Mutating a helical minibinder against a Sulfobacillus diguanylate phosphodiesterase

The target was a Sulfobacillus diguanylate phosphodiesterase, or possibly one domain of it: MATTNRMIKRFQQLMETDTGIRTVFQPVMPLTGSTPIGYEALSRGPSPWLAKPAELFRMARELGQSAILDRLCFRTALKNFRAQAATESLLFINVLPESLESRHIAAAQVAEWAHQADVSPKQIVLEITEEPVHDWPGFMQAVDQFRYYGMRLALDDVGSGHSNFVMLSDLLPDYVKLDWQFVRLTRMRPVRQLLVEALVRFADQIGSQIVAEGIESREDAEVFQLLGVPLGQGFYYHQSA

The starting design was a 71-residue minibinder: MKLSEKEIYSRLKNLPSKAFKDLFRYLVKAYKKVSKDDDDPEDKEFVKKLMRNVYEVTGDDELKDIFDELD

Here is the predicted structure of the unmutated complex.
């Protein structure tokens, strides 16, 4: 989509204030129960031009402001979370590796934001995207500091055809999220079911739990439950917001 | 239990390698089963892509040798 001067102006106004980003919370559900373990924070920009996260972050990348936007979205999610969830609910917050490497989102600052929002750091799960990491030692040092405060990690978009097994081996995340396209095909494709079983065994060995994204039907949820997947997300689990 | 920093590092460093080896072995079994039952080229290629990712991440030449001998 081509960037227009109007879109740039709206984005710059958004970055100058903290009133244009809002957060929608999607439940993360055990496949064997009805109570969410927590919620994923999904950022929304102003309508109609920047409403979707993909467009919002594409604009930020074009303007060299990805980490600044990421920080704004992260802080907004924390501020809005207390009204959303029970005291012990987990909060999954998306974060770019770039934001951690640059310290735009730093562990001590996140702990302070969490305190201000009456959220324990132990409730926070950093959902790390499969974007490139340019300084591995610095990135891992940042991750270690988040874990020192009791925060957990999730790795996103596993199974998208170019899986980032390097990040799996180096991070040893607490959660591994299966890509929605991989999830969508599993009920109808026997090979996908075999692969989900293999990934469940792998996750168990490294101390991770699998989250199947994009579950849209009871039939899909039942397949993943039988394959041993513990957690799911998707429209099937949505309640009225 | 109080482990030294070296002991903790050694446990964590070796865990992914074992888990990736076990994953690779399961992927080989899945490939052979798909080849035997359905022999679907798209499914076989998808499994091979995952196996390739595993041996590339681990740098394990024995896994690559097994991969090269699948067909």
């Amino acid at each position: 989509m081509a960037t227009t001067n109007r879109m740039i102006k709206r984005f710059q106004q958004l970055m100058e204030t903290d009133t244009g980003i809002r957060t929608v919370f999607q439940p993360v559900m055990p496949l064997t129960g009805s109570t969410p373990i927590g919620y994923e924070a999904l950022s929304r920009g102003p309508s109609p031009w920047l409403a979707k996260p993909a467009e919002l972050f594409r604009m930020a990348r074009e303007l060299g402001q990805s980490a600044i936007l990421d920080r704004l979205c992260f802080r907004t999610a924390l501020k809005n979370f207390r009204a959303q969830a029970a005291t012990e609910s987990l909060l999954f917050i998306n974060v770019l590796p770039e934001s951690l490497e640059s310290r735009h989102i730093a562990a001590a600052q996140v702990a302070e934001w969490a305190h201000q929002a009456d959220v324990s750091p132990k409730q926070i799960v950093l959902e790390i995207t499969e974007e490139p990491v340019h300084d591995w030692p610095g990135f891992m040092q940042a991750v270690d500091q988040f874990r020192y405060y009791g925060m957990r990690l999730a790795l996103d978009d596993v199974g998208s055809g170019h899986s980032n097994f390097v990040m799996l081996s180096d991070l040893l995340p607490d959660y591994v999220k299966l890509d929605w396209q991989f999830v969508r095909l599993t009920r109808m494709r026997p090979v996908r079911q075999l692969l989900v079983e293999a990934l469940v065994r792998f996750a168990d060995q490294i101390g991770s739990q699998i989250v199947a994204e994009g579950i849209e039907s009871r039939e899909d949820a039942e397949v993943f439950q039988l394959l041993g997947v513990p957690l799911g997300q998707g429209f099937y689990y949505h309640q009225s917001a | 239990m109080k482990l030294s920093e070296k002991e903790i590092y050694s446990r964590l460093k070796n865990l992914p390698s074992k888990a990736f080896k076990d994953l690779f072995r399961y992927l080989v079994k899945a490939y052979k089963k798909v080849s035997k039952d359905d022999d679907d080229p798209e499914d076989k290629e998808f499994v091979k892509k995952l196996m390739r990712n595993v041996y590339e991440v681990t740098g394990d030449d024995e896994l690559k040798d097994i991969f090269d001998e699948l067909d």

The site combined a hydrophobic surface, including target Phe165, Leu195, Ala198 and Phe202, with a glycine-rich loop and the basic residues Arg189, Arg192 and Arg201. The binder engaged it mainly through its second and third helices. Below, residues numbered up to 71 belong to the binder and higher numbers to the target. All structures and binding outcomes were computed, and no experiment supports them.

The first candidate, p.Tyr26Glu, was predicted to boost binding greatly. In the second helix, tyrosine had rested against target Ala198 and Arg201. Glutamate kept the Ala198 contact and formed a salt bridge with Arg201, suggesting that this arginine was better served by an opposite charge than by an aromatic ring. This design became the current lead.

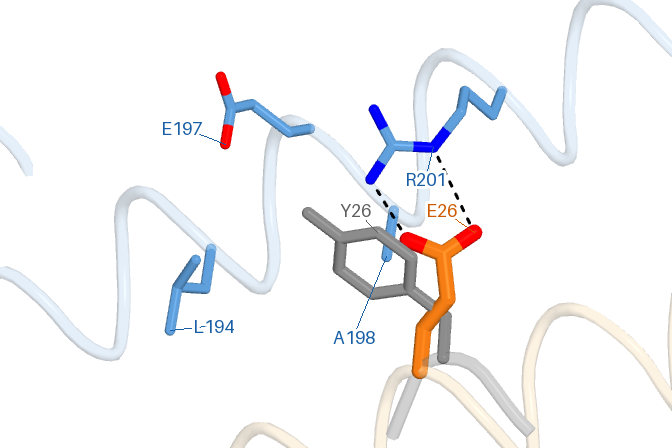
The p.Tyr26Glu mutation, with the old side chain in gray, the new one in orange, and target Leu194, Glu197, Ala198 and Arg201 in blue. Here and below, any dashes link polar atoms that lie close in one sampled model; the text follows the consensus of the predictions, so the two can differ.

With p.Leu15Ile + p.Asp22Asn, predicted affinity was about the same, and the current lead stood. Ile15 only grazed target Gln205 and Ile206, where leucine had made no steady contact. Asn22 preserved aspartate's hydrogen bond to Gln205, which apparently did not require a charged partner.

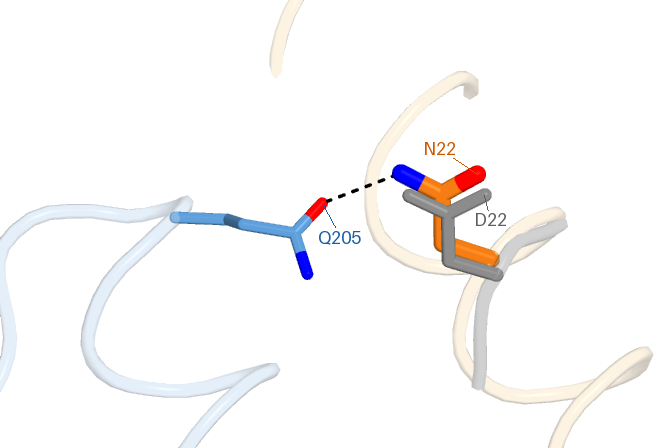
The p.Asp22Asn mutation beside target Gln205.

The candidate p.Glu26Ile + p.Asp40Glu + p.Asn53Thr was strongly disfavored by the calculation and was dropped. The binder could not be placed reliably, so its new contacts were unknown. Isoleucine cannot form the salt bridge to Arg201, a plausible cost, but the other mutations also altered residues that had engaged target Arg189 and Phe165.

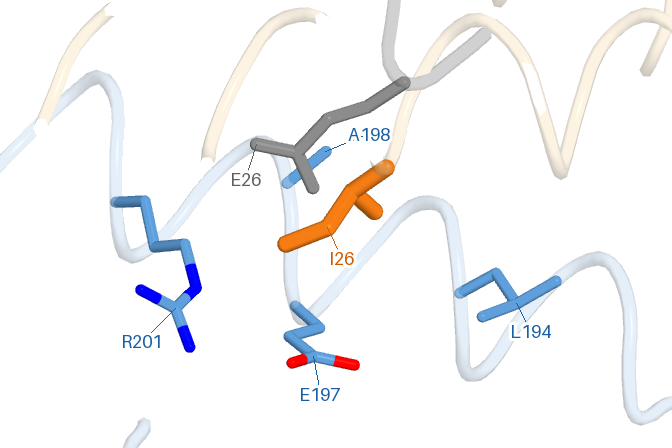
The p.Glu26Ile mutation with target Leu194, Glu197, Ala198 and Arg201.

Predicted affinity for p.Phe20Tyr + p.Ala30Arg + p.Asp40Asn was far lower, and the current lead was kept. No trustworthy binding geometry emerged. Phe20 had nestled among target Phe165, Ser169 and Phe202, and Ala30 against Leu194, so an added hydroxyl or a long charged chain may have suited these largely nonpolar places poorly. Asn40 also removed a charge paired with Arg189, and the effects could not be separated.

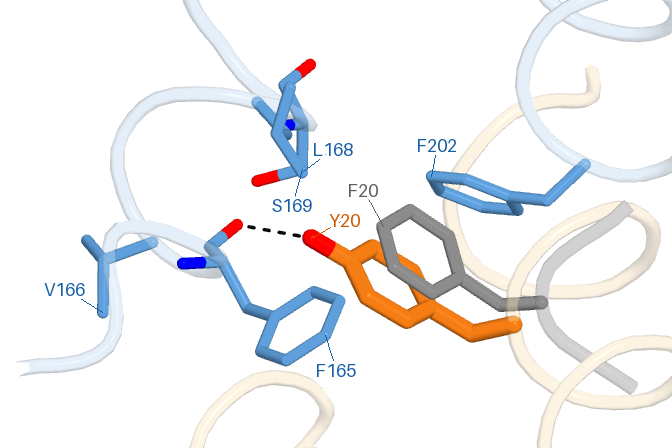
The p.Phe20Tyr mutation with target Phe165, Ser169 and Phe202.

The pair p.Glu26Asp + p.Asp40Tyr was favored by the calculation and became the current lead. The shorter acid at position 26 still touched Ala198 and paired with Arg201. In the binder loop, Tyr40 lay against target Arg189 in place of a salt bridge. Either a less flexible acid or the ring's broad surface could have helped, but an ion pair at position 40 seemed dispensable.

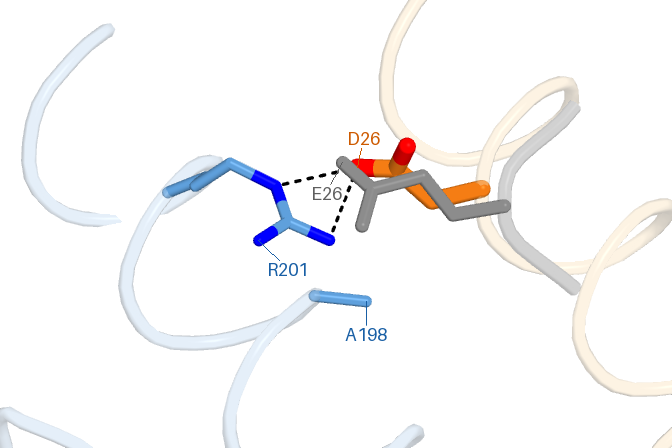
The p.Glu26Asp mutation beside target Ala198 and Arg201.

The combination p.Asp22Ser + p.Val34Leu + p.Phe46Gln was predicted to diminish binding and was set aside. Phe46 had spanned the target's glycine-rich loop, Phe182, Arg192 and Leu195, whereas glutamine offered only a hydrogen bond to the Gly159 backbone, probably a poor exchange. Ser22 also lost the hydrogen bond to Gln205, and binder Lys49 its bond to the Gly161 backbone. Leu34 stayed against Val191, though with more bulk.

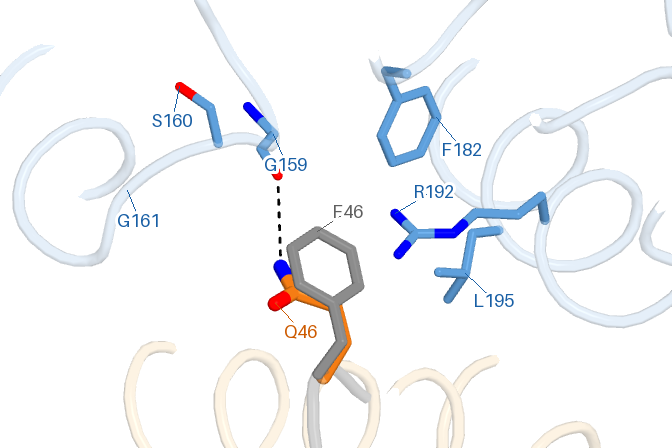
The p.Phe46Gln mutation among target Gly159, Phe182, Arg192 and Leu195.

For p.Val34Ala + p.Asn53Gln + p.Val57Leu, predicted affinity was higher, and all three mutations entered the current lead. Gln53 retained asparagine's contact with target Phe165 while reaching Ser163 and hydrogen bonding to the Gly161 backbone. Leu57 covered Phe165 and Val166, as valine had. Ala34 still met Val191, and binder Lys33 and Asp43 gained contacts with Val191 and Arg192, respectively. Longer reach in the third helix and less bulk at position 34 may both have contributed.

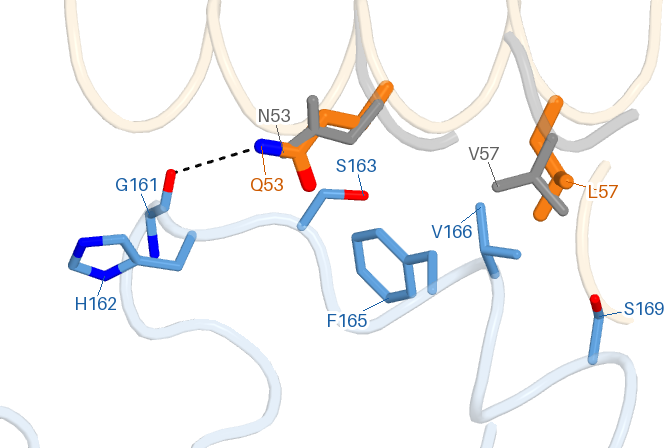
The p.Asn53Gln + p.Val57Leu mutations with target Gly161, Ser163, Phe165 and Val166.

The candidate p.Met1Gln + p.Ala34Leu was predicted to be very harmful and was discarded. Neither residue at position 1 engaged the target. Leu34 still touched Val191, but binder Lys33, Phe46 and Leu50 lost their respective contacts with Val191, Arg192 and Leu195. The larger side chain probably wedged the surfaces apart.

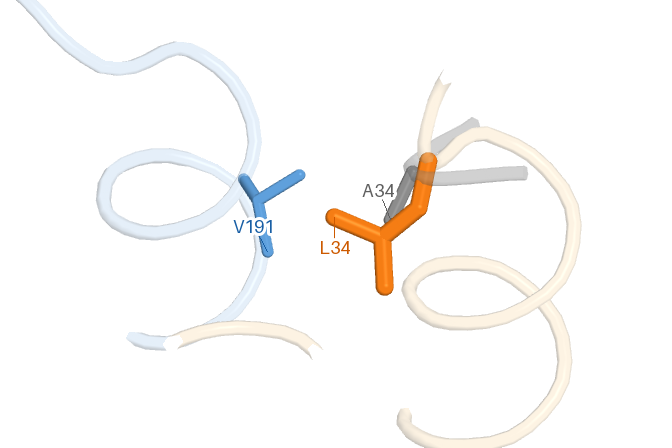
The p.Ala34Leu mutation beside target Val191.

The calculation strongly disfavored p.Lys18His + p.Ala34Arg + p.Tyr40Glu, leaving the current lead in place. The binder sat differently on the target, with Arg34 no longer meeting Val191 and His18 lacking lysine's faint contact with Gln205. Glu40 formed a salt bridge to Arg189, which did not rescue the design. A poor fit of arginine against the nonpolar Val191 was one plausible cause.

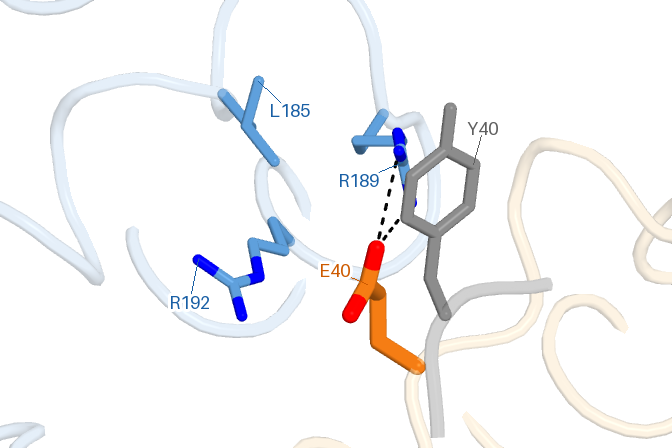
The p.Tyr40Glu mutation with target Leu185, Arg189 and Arg192, the old binder superimposed on the new pose.

The single mutation p.Ala30Thr was predicted to be harmless but offered no gain and was not retained. Threonine met target Leu194 as alanine had, while binder Lys33 lost touch with Val191. There appeared to be room for a slightly larger residue here.

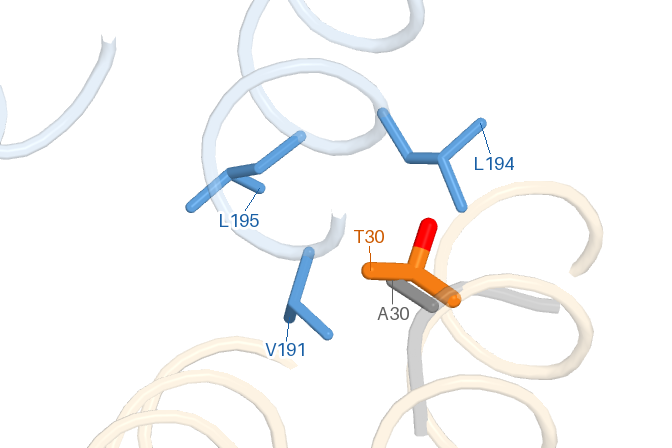
The p.Ala30Thr mutation near target Val191, Leu194 and Leu195.

With p.Asp37Tyr + p.Gln53Met, predicted affinity was lower, and neither mutation was kept. Position 37 had no lasting target contact in either form. Met53 touched Ser163 but gave up Phe165 and the hydrogen bond to Gly161, which its side chain cannot donate. Binder Phe46 and Leu50 also slipped from Arg192 and Leu195, respectively. The glutamine amide may therefore have helped seat the third helix.

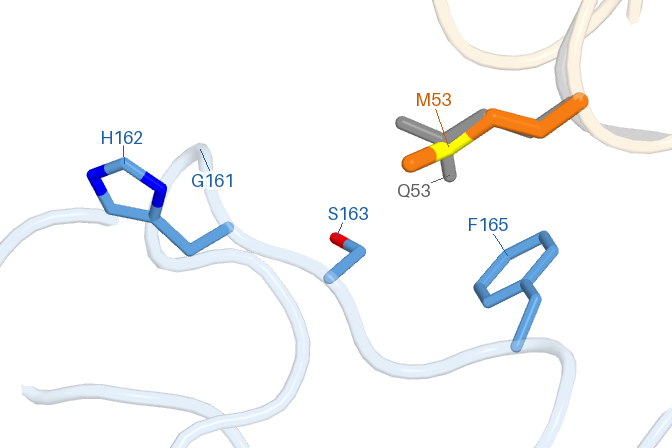
The p.Gln53Met mutation with target Gly161, His162, Ser163 and Phe165.

The loop mutation p.Pro16Leu was predicted to be neutral and was not adopted. Proline's contact with target Ile206 gave way to one with Leu172, which binder Leu12 now touched too. One hydrophobic patch seemed to substitute for another.

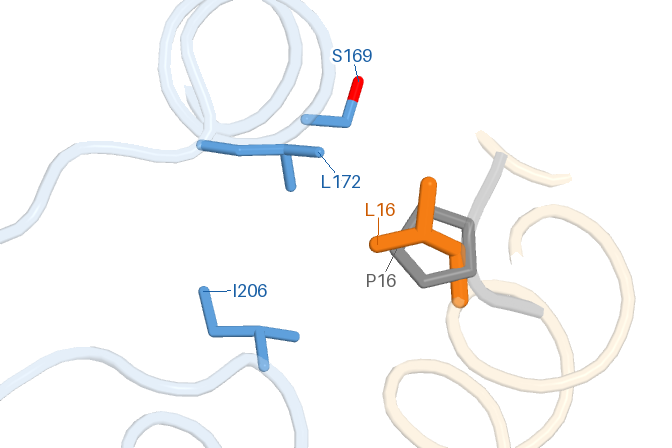
The p.Pro16Leu mutation near target Ser169, Leu172 and Ile206.

The pair p.Leu12Ile + p.Leu15Phe left predicted affinity essentially unchanged, so the current lead remained. Neither position held a steady target contact before or after, which probably explained the indifference. Elsewhere, binder Pro16 reached Ser169 and Asp43 stopped resting against Arg192.

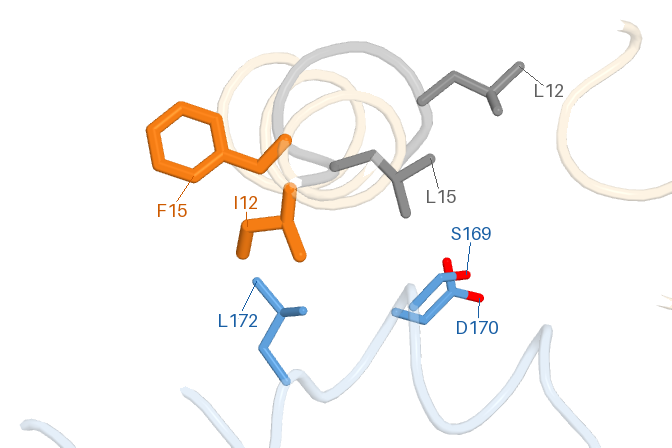
The p.Leu12Ile + p.Leu15Phe mutations with target Ser169, Asp170 and Leu172, the old binder superimposed on the new pose.

The candidate p.Ala30Met + p.Asp37Glu + p.Tyr40Phe was predicted to be harmful and was rejected. Glu37 stayed clear of the target, and Phe40 lay against Arg189 like tyrosine. Met30 extended beyond Leu194 to Leu195, and binder Leu57 gained Ser169, but Val47 lost Leu195 and Lys33 lost Val191. Methionine may have displaced existing packing, although its effect was not isolated.

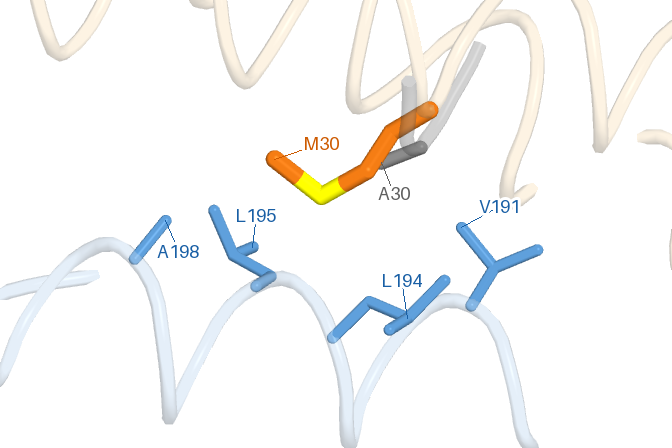
The p.Ala30Met mutation among target Val191, Leu194, Leu195 and Ala198.

The calculation neither favored nor disfavored p.Met1Ala + p.Phe46Tyr, and the current lead was retained. Position 1 remained outside the interface. Tyr46 traded packing against Ser160 and Gly161 for a hydrogen bond to the Gly159 backbone. Glutamine had made that bond too, but tyrosine also kept Phe182, Arg192 and Leu195, suggesting that the ring mattered more than the bond.

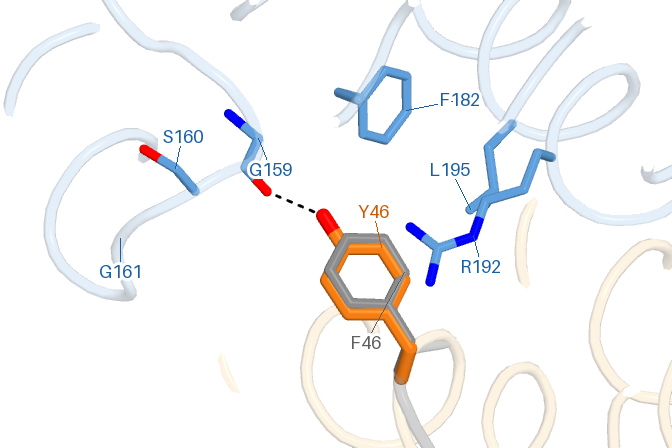
The p.Phe46Tyr mutation among target Gly159, Phe182, Arg192 and Leu195.

The best design overall was the seventh candidate, which differed from the start by p.Tyr26Asp + p.Val34Ala + p.Asp40Tyr + p.Asn53Gln + p.Val57Leu and had far higher predicted affinity. Its sequence was: MKLSEKEIYSRLKNLPSKAFKDLFRDLVKAYKKASKDDDYPEDKEFVKKLMRQVYELTGDDELKDIFDELD

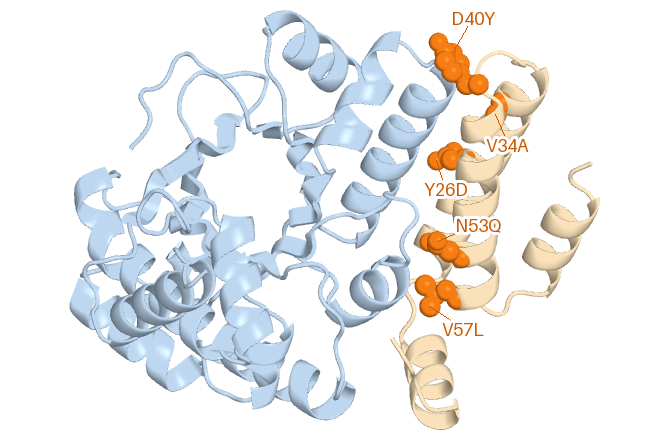
The final complex, with the target in pale blue, the binder in pale orange and the side chains that differ from the start as orange spheres.

The predictions favored a hydrophobic binder face with well-placed polar partners around it. Binder Phe20, Leu23, Val47, Leu50, Val54 and Leu57 together covered target Phe165, Leu195 and Phe202, with an aromatic ring at position 46 against Phe182. An acid at position 26, facing Arg201, gave the clearest single gain. The favored design also had glutamine at position 53 reaching the Gly161 backbone, a hydrogen-bonding residue at position 22 for Gln205, and Tyr40, Glu42 and Asp43 around Arg189. The changes tried at positions 12, 15 and 16 mattered little. The features to avoid, inferred from combined mutations, were long or bulky side chains at positions 30 and 34, nonpolar replacements at 26 and 53, loss of the ring at 46, and possibly a hydroxyl on the ring at 20.